Side-chain changes in a minibinder against bacterial KinN

The starting design is a 74-residue helical minibinder that lays its first helix across the bacterial protein KinN, with support from its loops and later helices. All structures and binding outcomes described here are predictions computed from a model of the interface, not measurements.

Target sequence: MTWTTERVEGADLDLEAVLDVYRSSGLGERRPIEDVERFAAMVRNANLVVVARDAEGRLIGIARSISDFSYATYLSDIAVSGDYQRSGIGRALIDATQKEAPQAKIILLSAPAAVEYYPHIGFTQHNSAWVLNP

Starting binder sequence: NEYGPLTDEEMEELFDIFVEVEFEVILKKASPEDQEILRRLYDYMSKNPYSGDDPEQARERRAFIRLANKVLDQ

Predicted structure:
Amino acid sequence: MTWTTERVEGADLDLEAVLDVYRSSGLGERRPIEDVERFAAMVRNANLVVVARDAEGRLIGIARSISDFSYATYLSDIAVSGDYQRSGIGRALIDATQKEAPQAKIILLSAPAAVEYYPHIGFTQHNSAWVLNP
Amino acid sequence: NEYGPLTDEEMEELFDIFVEVEFEVILKKASPEDQEILRRLYDYMSKNPYSGDDPEQARERRAFIRLANKVLDQ
């Protein structure tokens, strides 16, 4: 096992390292990574952030969430470095997020391709979700 | 068995692939020939959600798993 997970403060993360994970995972194509100030605010203002690091301490995965730690955790982003994909890191990041706020339900908007596989890991599809676009 | 329902392990593989890997990342690593096959399989899965009622749904997803893993293992 060449990686571990830990909760961190978003403000303590090296922003360029976070950007590298978003780019290599492909998630960056669906996030405003070109607007550096906006992206920095996303990372800084998330209050439940779990990362994965390799044995050398390099950032290789991130789950970025907003949570009240009691009822609701909104899991906005999961990104895993292209060199470590299919290593179970995505699942481990979700598990670590739940562990930090075990009474809160995890709510997410799934990547389109992943929608039908979330039930396998225990999610229930919610049919009352509404989105107001900016 | 190409036509039996997806196993729990196969569902986990699809979860790991689609949660951790954007489809475009897989395409970038694939040969042009494999890209064409991956696009066809991805389009099929998008249009034919897995229900367990149609053996083709399992077969096509197994084909996707095999090719995606081949490409990502290169």

Binder M11, L14, F15, F18 and V19 face a largely nonpolar surface around target Y117 and Y118. Binder E20 sits against the target's Q85 to G90 segment, while binder E12 and E22 pair with target R91 and R30, respectively. Each trial changes the binder and is compared with the incumbent, the best design up to that point.

Trial 1 makes E20W, replacing a glutamate that hydrogen-bonds to the backbone of target R86, I89 and G90. Predicted binding worsens greatly. The variant cannot be placed reliably, plausibly because a bulky indole cannot reproduce the hydrogen bonds of a carboxylate.

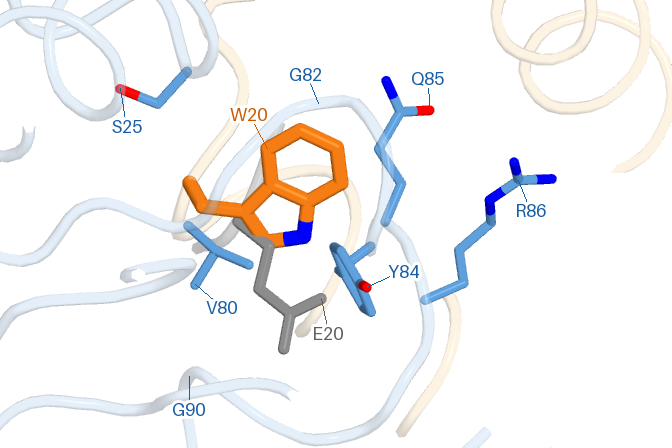
E20W near target Q85, R86 and G90, with the old side chain gray, the new one orange and target residues blue. The close-ups each come from a single predicted structure, whose polar contacts are dashed; the discussion ignores those that don't recur across predictions.

Trial 2 makes E22N in a loop, where the glutamate touches target S25, G26 and L27 and forms a salt bridge with R30. The variant's engagement with the target likely fades sharply. No dependable binding geometry emerges. Asparagine is shorter and neutral, and the missing charge is a likely cause.

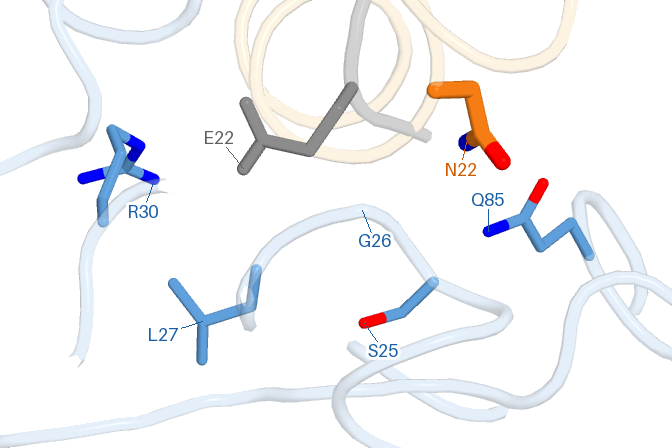
E22N, laid onto the earlier design's pose, near target S25, G26 and R30.

Trial 3 combines D8H, M11W and V21L. Binder D8 and M11 rest on target H120, M11 also on Y117, and V21 on Q85. With these changes, affinity will probably decrease. The new residues keep those partners and H8 adds a hydrogen bond to target H120, but binder R61 loses its bond to target Y117. Added bulk may disturb the fit, though no single change can be blamed.

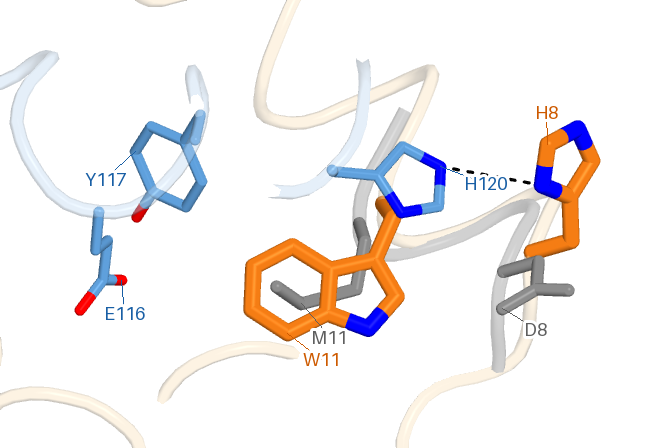
M11W and D8H beside target Y117 and H120.

Trial 4 makes E12D, shortening a residue that pairs with target R91 and hydrogen-bonds to H120. Predicted binding improves, and the variant becomes the incumbent. D12 keeps both interactions and packs against target R91, while binder D16 gains a salt bridge to that arginine and binder F15 reaches target I94. The shorter acid may let the helix settle closer.

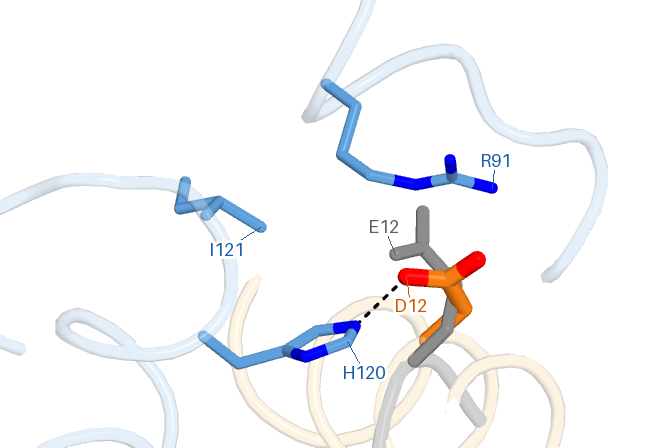
E12D beside target R91, H120 and I121.

Trial 5 makes I17N, where the isoleucine lies against target R86. Engagement likely weakens greatly. The asparagine only grazes the arginine, suggesting that nonpolar packing along this charged residue's long side chain is valuable.

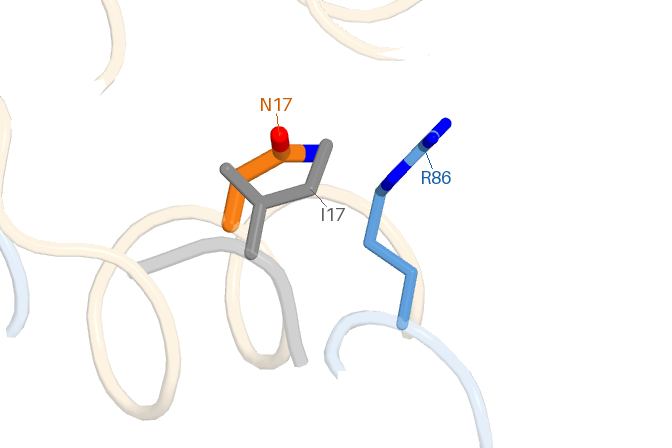
I17N beside target R86.

Trial 6 makes L72N in the fourth helix, where the leucine also touches target R86. Affinity will probably stay about the same, and the incumbent is kept. N72 maintains the contact. Binder D73 loses its salt bridge to target R86, but new contacts, including a backbone hydrogen bond between binder E20 and target V80, may compensate.

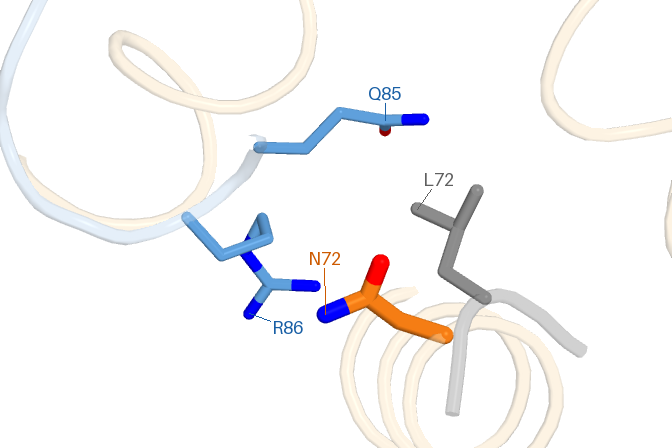
L72N beside target Q85 and R86.

Trial 7 combines L14W, F15L and N69Q. Binder L14 touches target Y117, F15 sits among target R91, I94, Y117, Y118 and I121, and N69 hydrogen-bonds to target R86. The computed consequence is much poorer binding. No reliable complex is obtained. Redistributing bulk around target Y117 may spoil the fit, but the individual effects are unresolved.

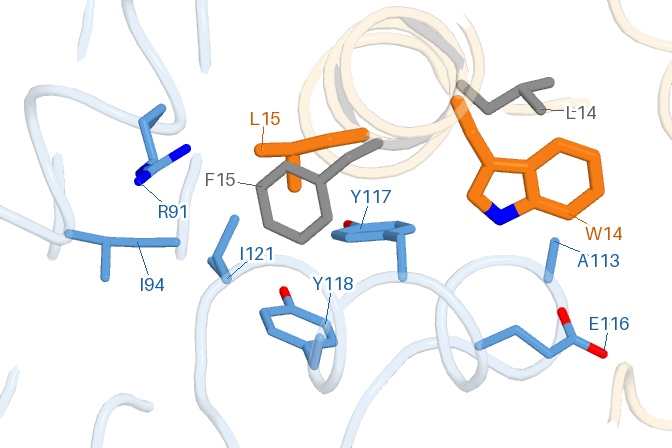
F15L and L14W among target I94, Y117, Y118 and I121.

Trial 8 makes F15R, replacing the ring nestled between target R91 and the nonpolar patch. The variant's hold on the target likely loosens. R15 no longer touches target I94, Y117 or Y118 and brings a positive charge close to R91, which loses its salt bridge with binder D12. Repulsion and lost packing probably both contribute.

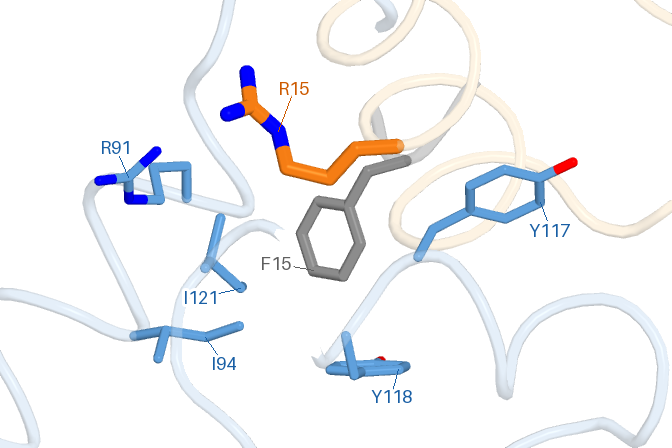
F15R among target R91, Y117 and I121.

Trial 9 makes F18Y, adding a hydroxyl to a ring that covers target A113, A114 and Y117. Affinity is expected to decrease. The tyrosine keeps the same partners, while binder E22 loses its backbone hydrogen bond with target S25. The hydroxyl may be poorly suited to the alanine surface, although the local contacts show no clear cause.

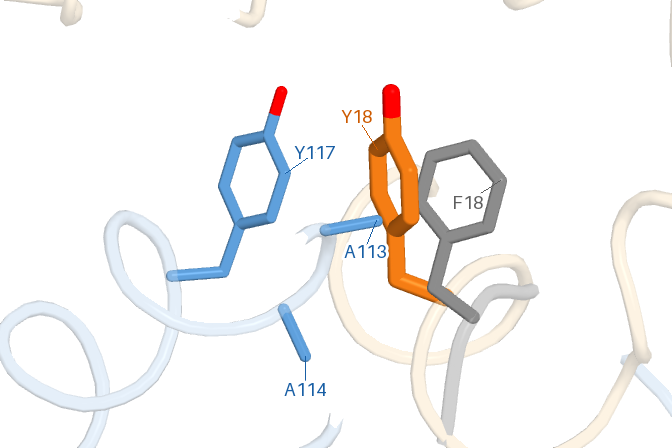
F18Y against target A113, A114 and Y117.

Trial 10 combines F15Y, V19L and E22L. Binder F15 occupies the patch around target Y118, V19 touches target I78 and Y118, and E22 pairs with target R30. Modelled binding deteriorates severely. The binder's placement becomes uncertain. Losing the acid echoes E22N, but crowding at positions 15 and 19 could also matter.

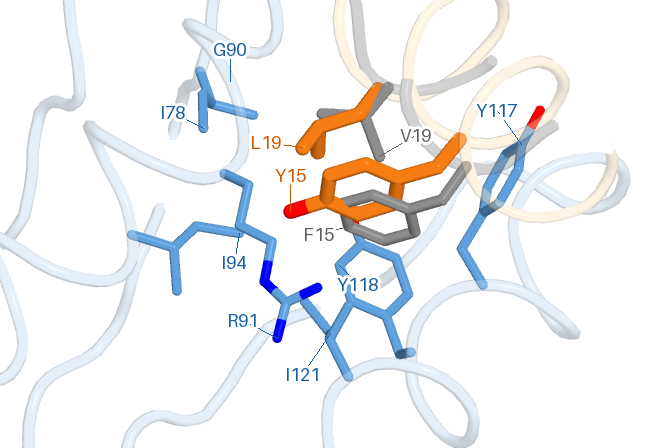
F15Y and V19L near target I78, R91 and Y118.

Trial 11 combines M11K, E22D and I26V. Binder M11 touches target Y117 and H120, E22 meets target S25, G26 and R30, and I26 has no persistent partner on the target. Engagement likely intensifies, and all three changes enter the incumbent. D22 retains the salt bridge, K11 touches only target H120, and binder V26 still makes no lasting contact. Binder V21 now reaches target R86, perhaps because the loop sits differently, but this trial cannot apportion the gain.

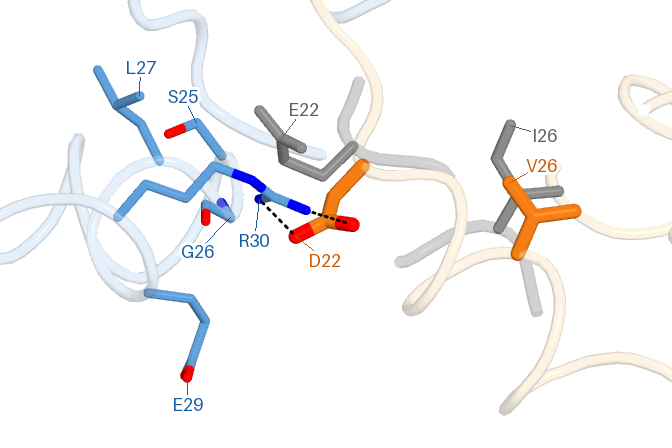
E22D and I26V with target S25, G26 and R30.

Trial 12 makes R61K, where the arginine pairs with target E116 and hydrogen-bonds to Y117. With lysine here, affinity will probably fall. The salt bridge survives, but K61 merely rests against the tyrosine, and target E116 trades binder Y50 for S51 as a hydrogen-bond partner. Arginine's broad guanidinium group seems better able to bond to both target residues at once.

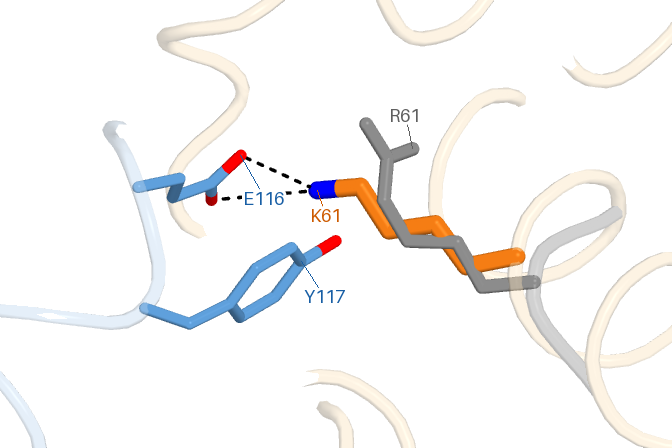
R61K beside target E116 and Y117.

Trial 13 makes V21I, enlarging a loop residue that touches target Q85 and R86. Predicted binding becomes far weaker. Isoleucine keeps both partners, and its neighbors even regain hydrogen bonds to the target backbone, so the contacts do not explain the loss. Space here may be tight.

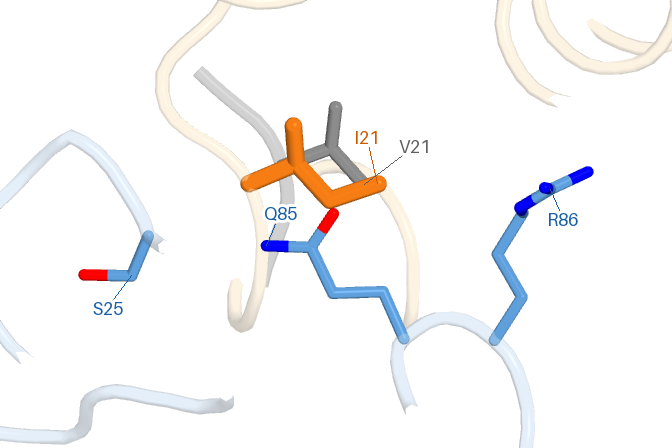
V21I near target S25, Q85 and R86.

Trial 14 combines D12E, V21T and D22E. The aspartates pair with target R91 and R30, and the valine lies against target Q85 and R86. Engagement likely drops steeply. Both glutamates keep their salt bridges, and T21 hydrogen-bonds to target Q85 but leaves R86. The contacts that binder F15 and D16 gained with E12D disappear, supporting a preference for the shorter acid at position 12, though the other changes may share the cost.

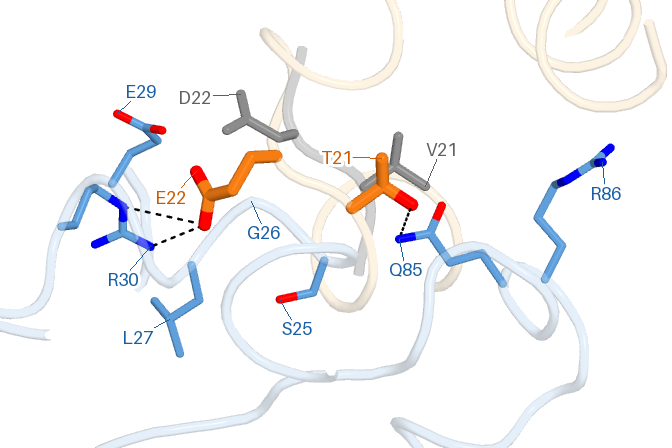
D22E and V21T near target R30, Q85 and R86.

Trial 15 combines D8E, D12Q and F18S. Both aspartates contact target H120, D12 also pairs with target R91, and F18 covers target A113, A114 and Y117. Affinity will probably decline. E8 and Q12 form hydrogen bonds and S18 keeps the ring's partners, but target R91 loses its salt bridges to binder positions 12 and 16. Lost charge and reduced nonpolar surface are both plausible causes.

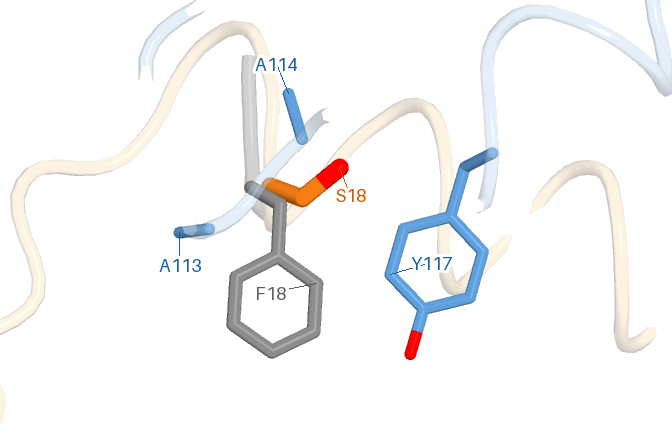
F18S against target A113, A114 and Y117.

Trial 16 makes F15M, at the ring that contacts target R91, I94, Y117, Y118 and I121. Computed binding worsens. Methionine reaches all of these except I94, suggesting that a flexible nonpolar chain fills the site less completely than a phenyl ring.

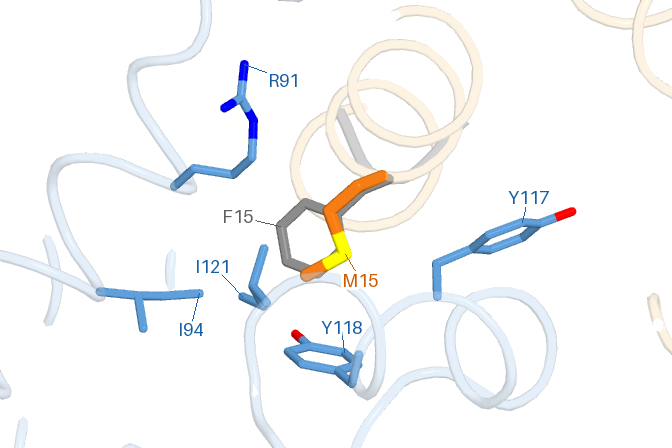
F15M among target I94, Y117, Y118 and I121.

Trial 17 makes E20S, where the glutamate packs against target V80 and Q85 and bonds to the backbone of R86 and G90. The variant's engagement likely diminishes greatly. The model finds no convincing placement. Serine is probably too short to reach the backbone groups, and it lacks the negative charge that suits the start of a helix.

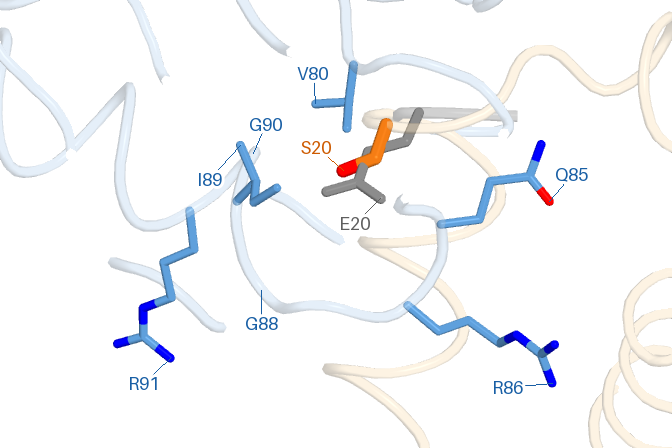
E20S near target V80, R86, I89 and G90.

Trial 18 makes K11M, where the lysine touches only target H120. Affinity will probably increase, and the variant becomes the incumbent. Methionine restores packing against target Y117, consistent with a nonpolar chain suiting this aromatic surface. The gain in trial 11 therefore probably comes from E22D, I26V or both, in spite of M11K.

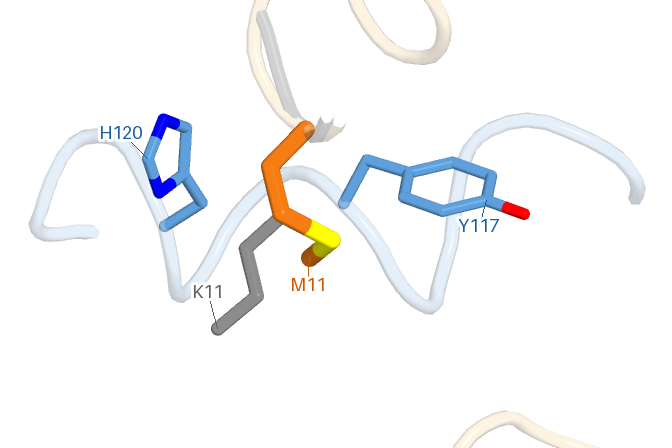
K11M beside target Y117 and H120.

Trial 19 combines V19M, D22H and N69V. Binder V19 touches target I78 and Y118, D22 pairs with target R30, and N69 hydrogen-bonds to target R86. Predicted binding suffers heavily. No trustworthy arrangement emerges, as with every other variant lacking an acid at position 22, although the accompanying changes may contribute.

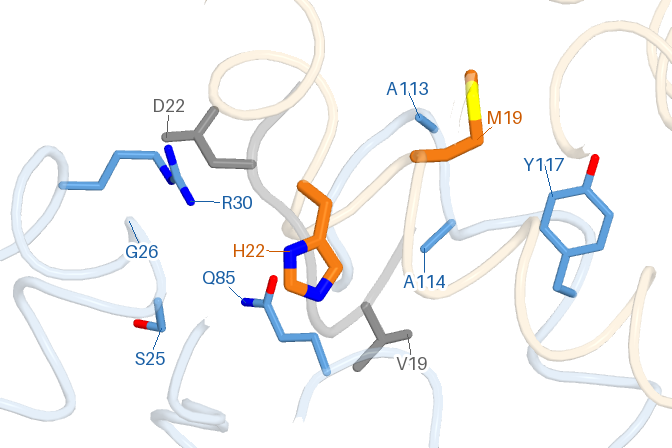
D22H and V19M, laid onto the earlier design's pose, with target G26, R30 and Y117.

The best design overall is the incumbent from trial 18. It differs from the start by E12D, E22D and I26V, is predicted to bind far better, and has a confidently modelled interface.

Final binder sequence: NEYGPLTDEEMDELFDIFVEVDFEVVLKKASPEDQEILRRLYDYMSKNPYSGDDPEQARERRAFIRLANKVLDQ

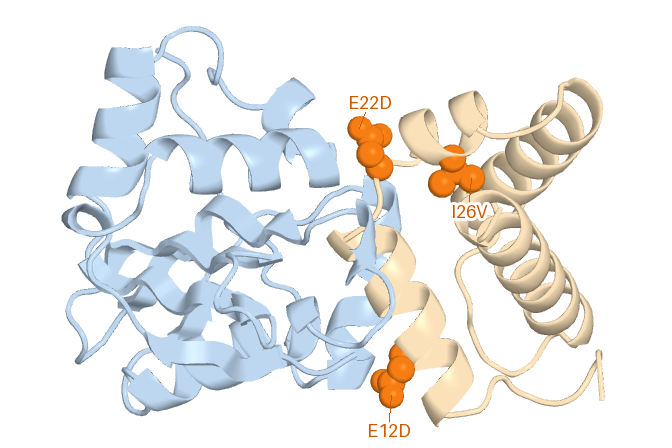
The final complex, with the target pale blue, the binder pale orange and the side chains changed by E12D, E22D and I26V as orange spheres.

The predictions favor a binder with a closely fitted nonpolar helix face flanked by acids. At the center, they favor phenylalanine at position 15 for the patch around target I94 and Y118, phenylalanine at 18 over target A113 and A114, and methionine at 11 against target Y117 and H120. Isoleucine at 17 and valine at 21 suit the loop carrying target R86, whereas position 72 tolerates asparagine.

Among the polar positions, they favor glutamate at 20 for the target backbone from R86 to G90, aspartates at 12 and 16 for target R91, an acid at 22 (possibly best as aspartate) for target R30, and arginine at 61 for target E116 and Y117. They argue against removing the acid at 20 or 22, placing a positive charge at 15, making 17 polar, or enlarging 21. Even conservative changes such as F18Y, V21I and R61K lower predicted affinity, so a side chain's shape needs as much attention as its chemical class.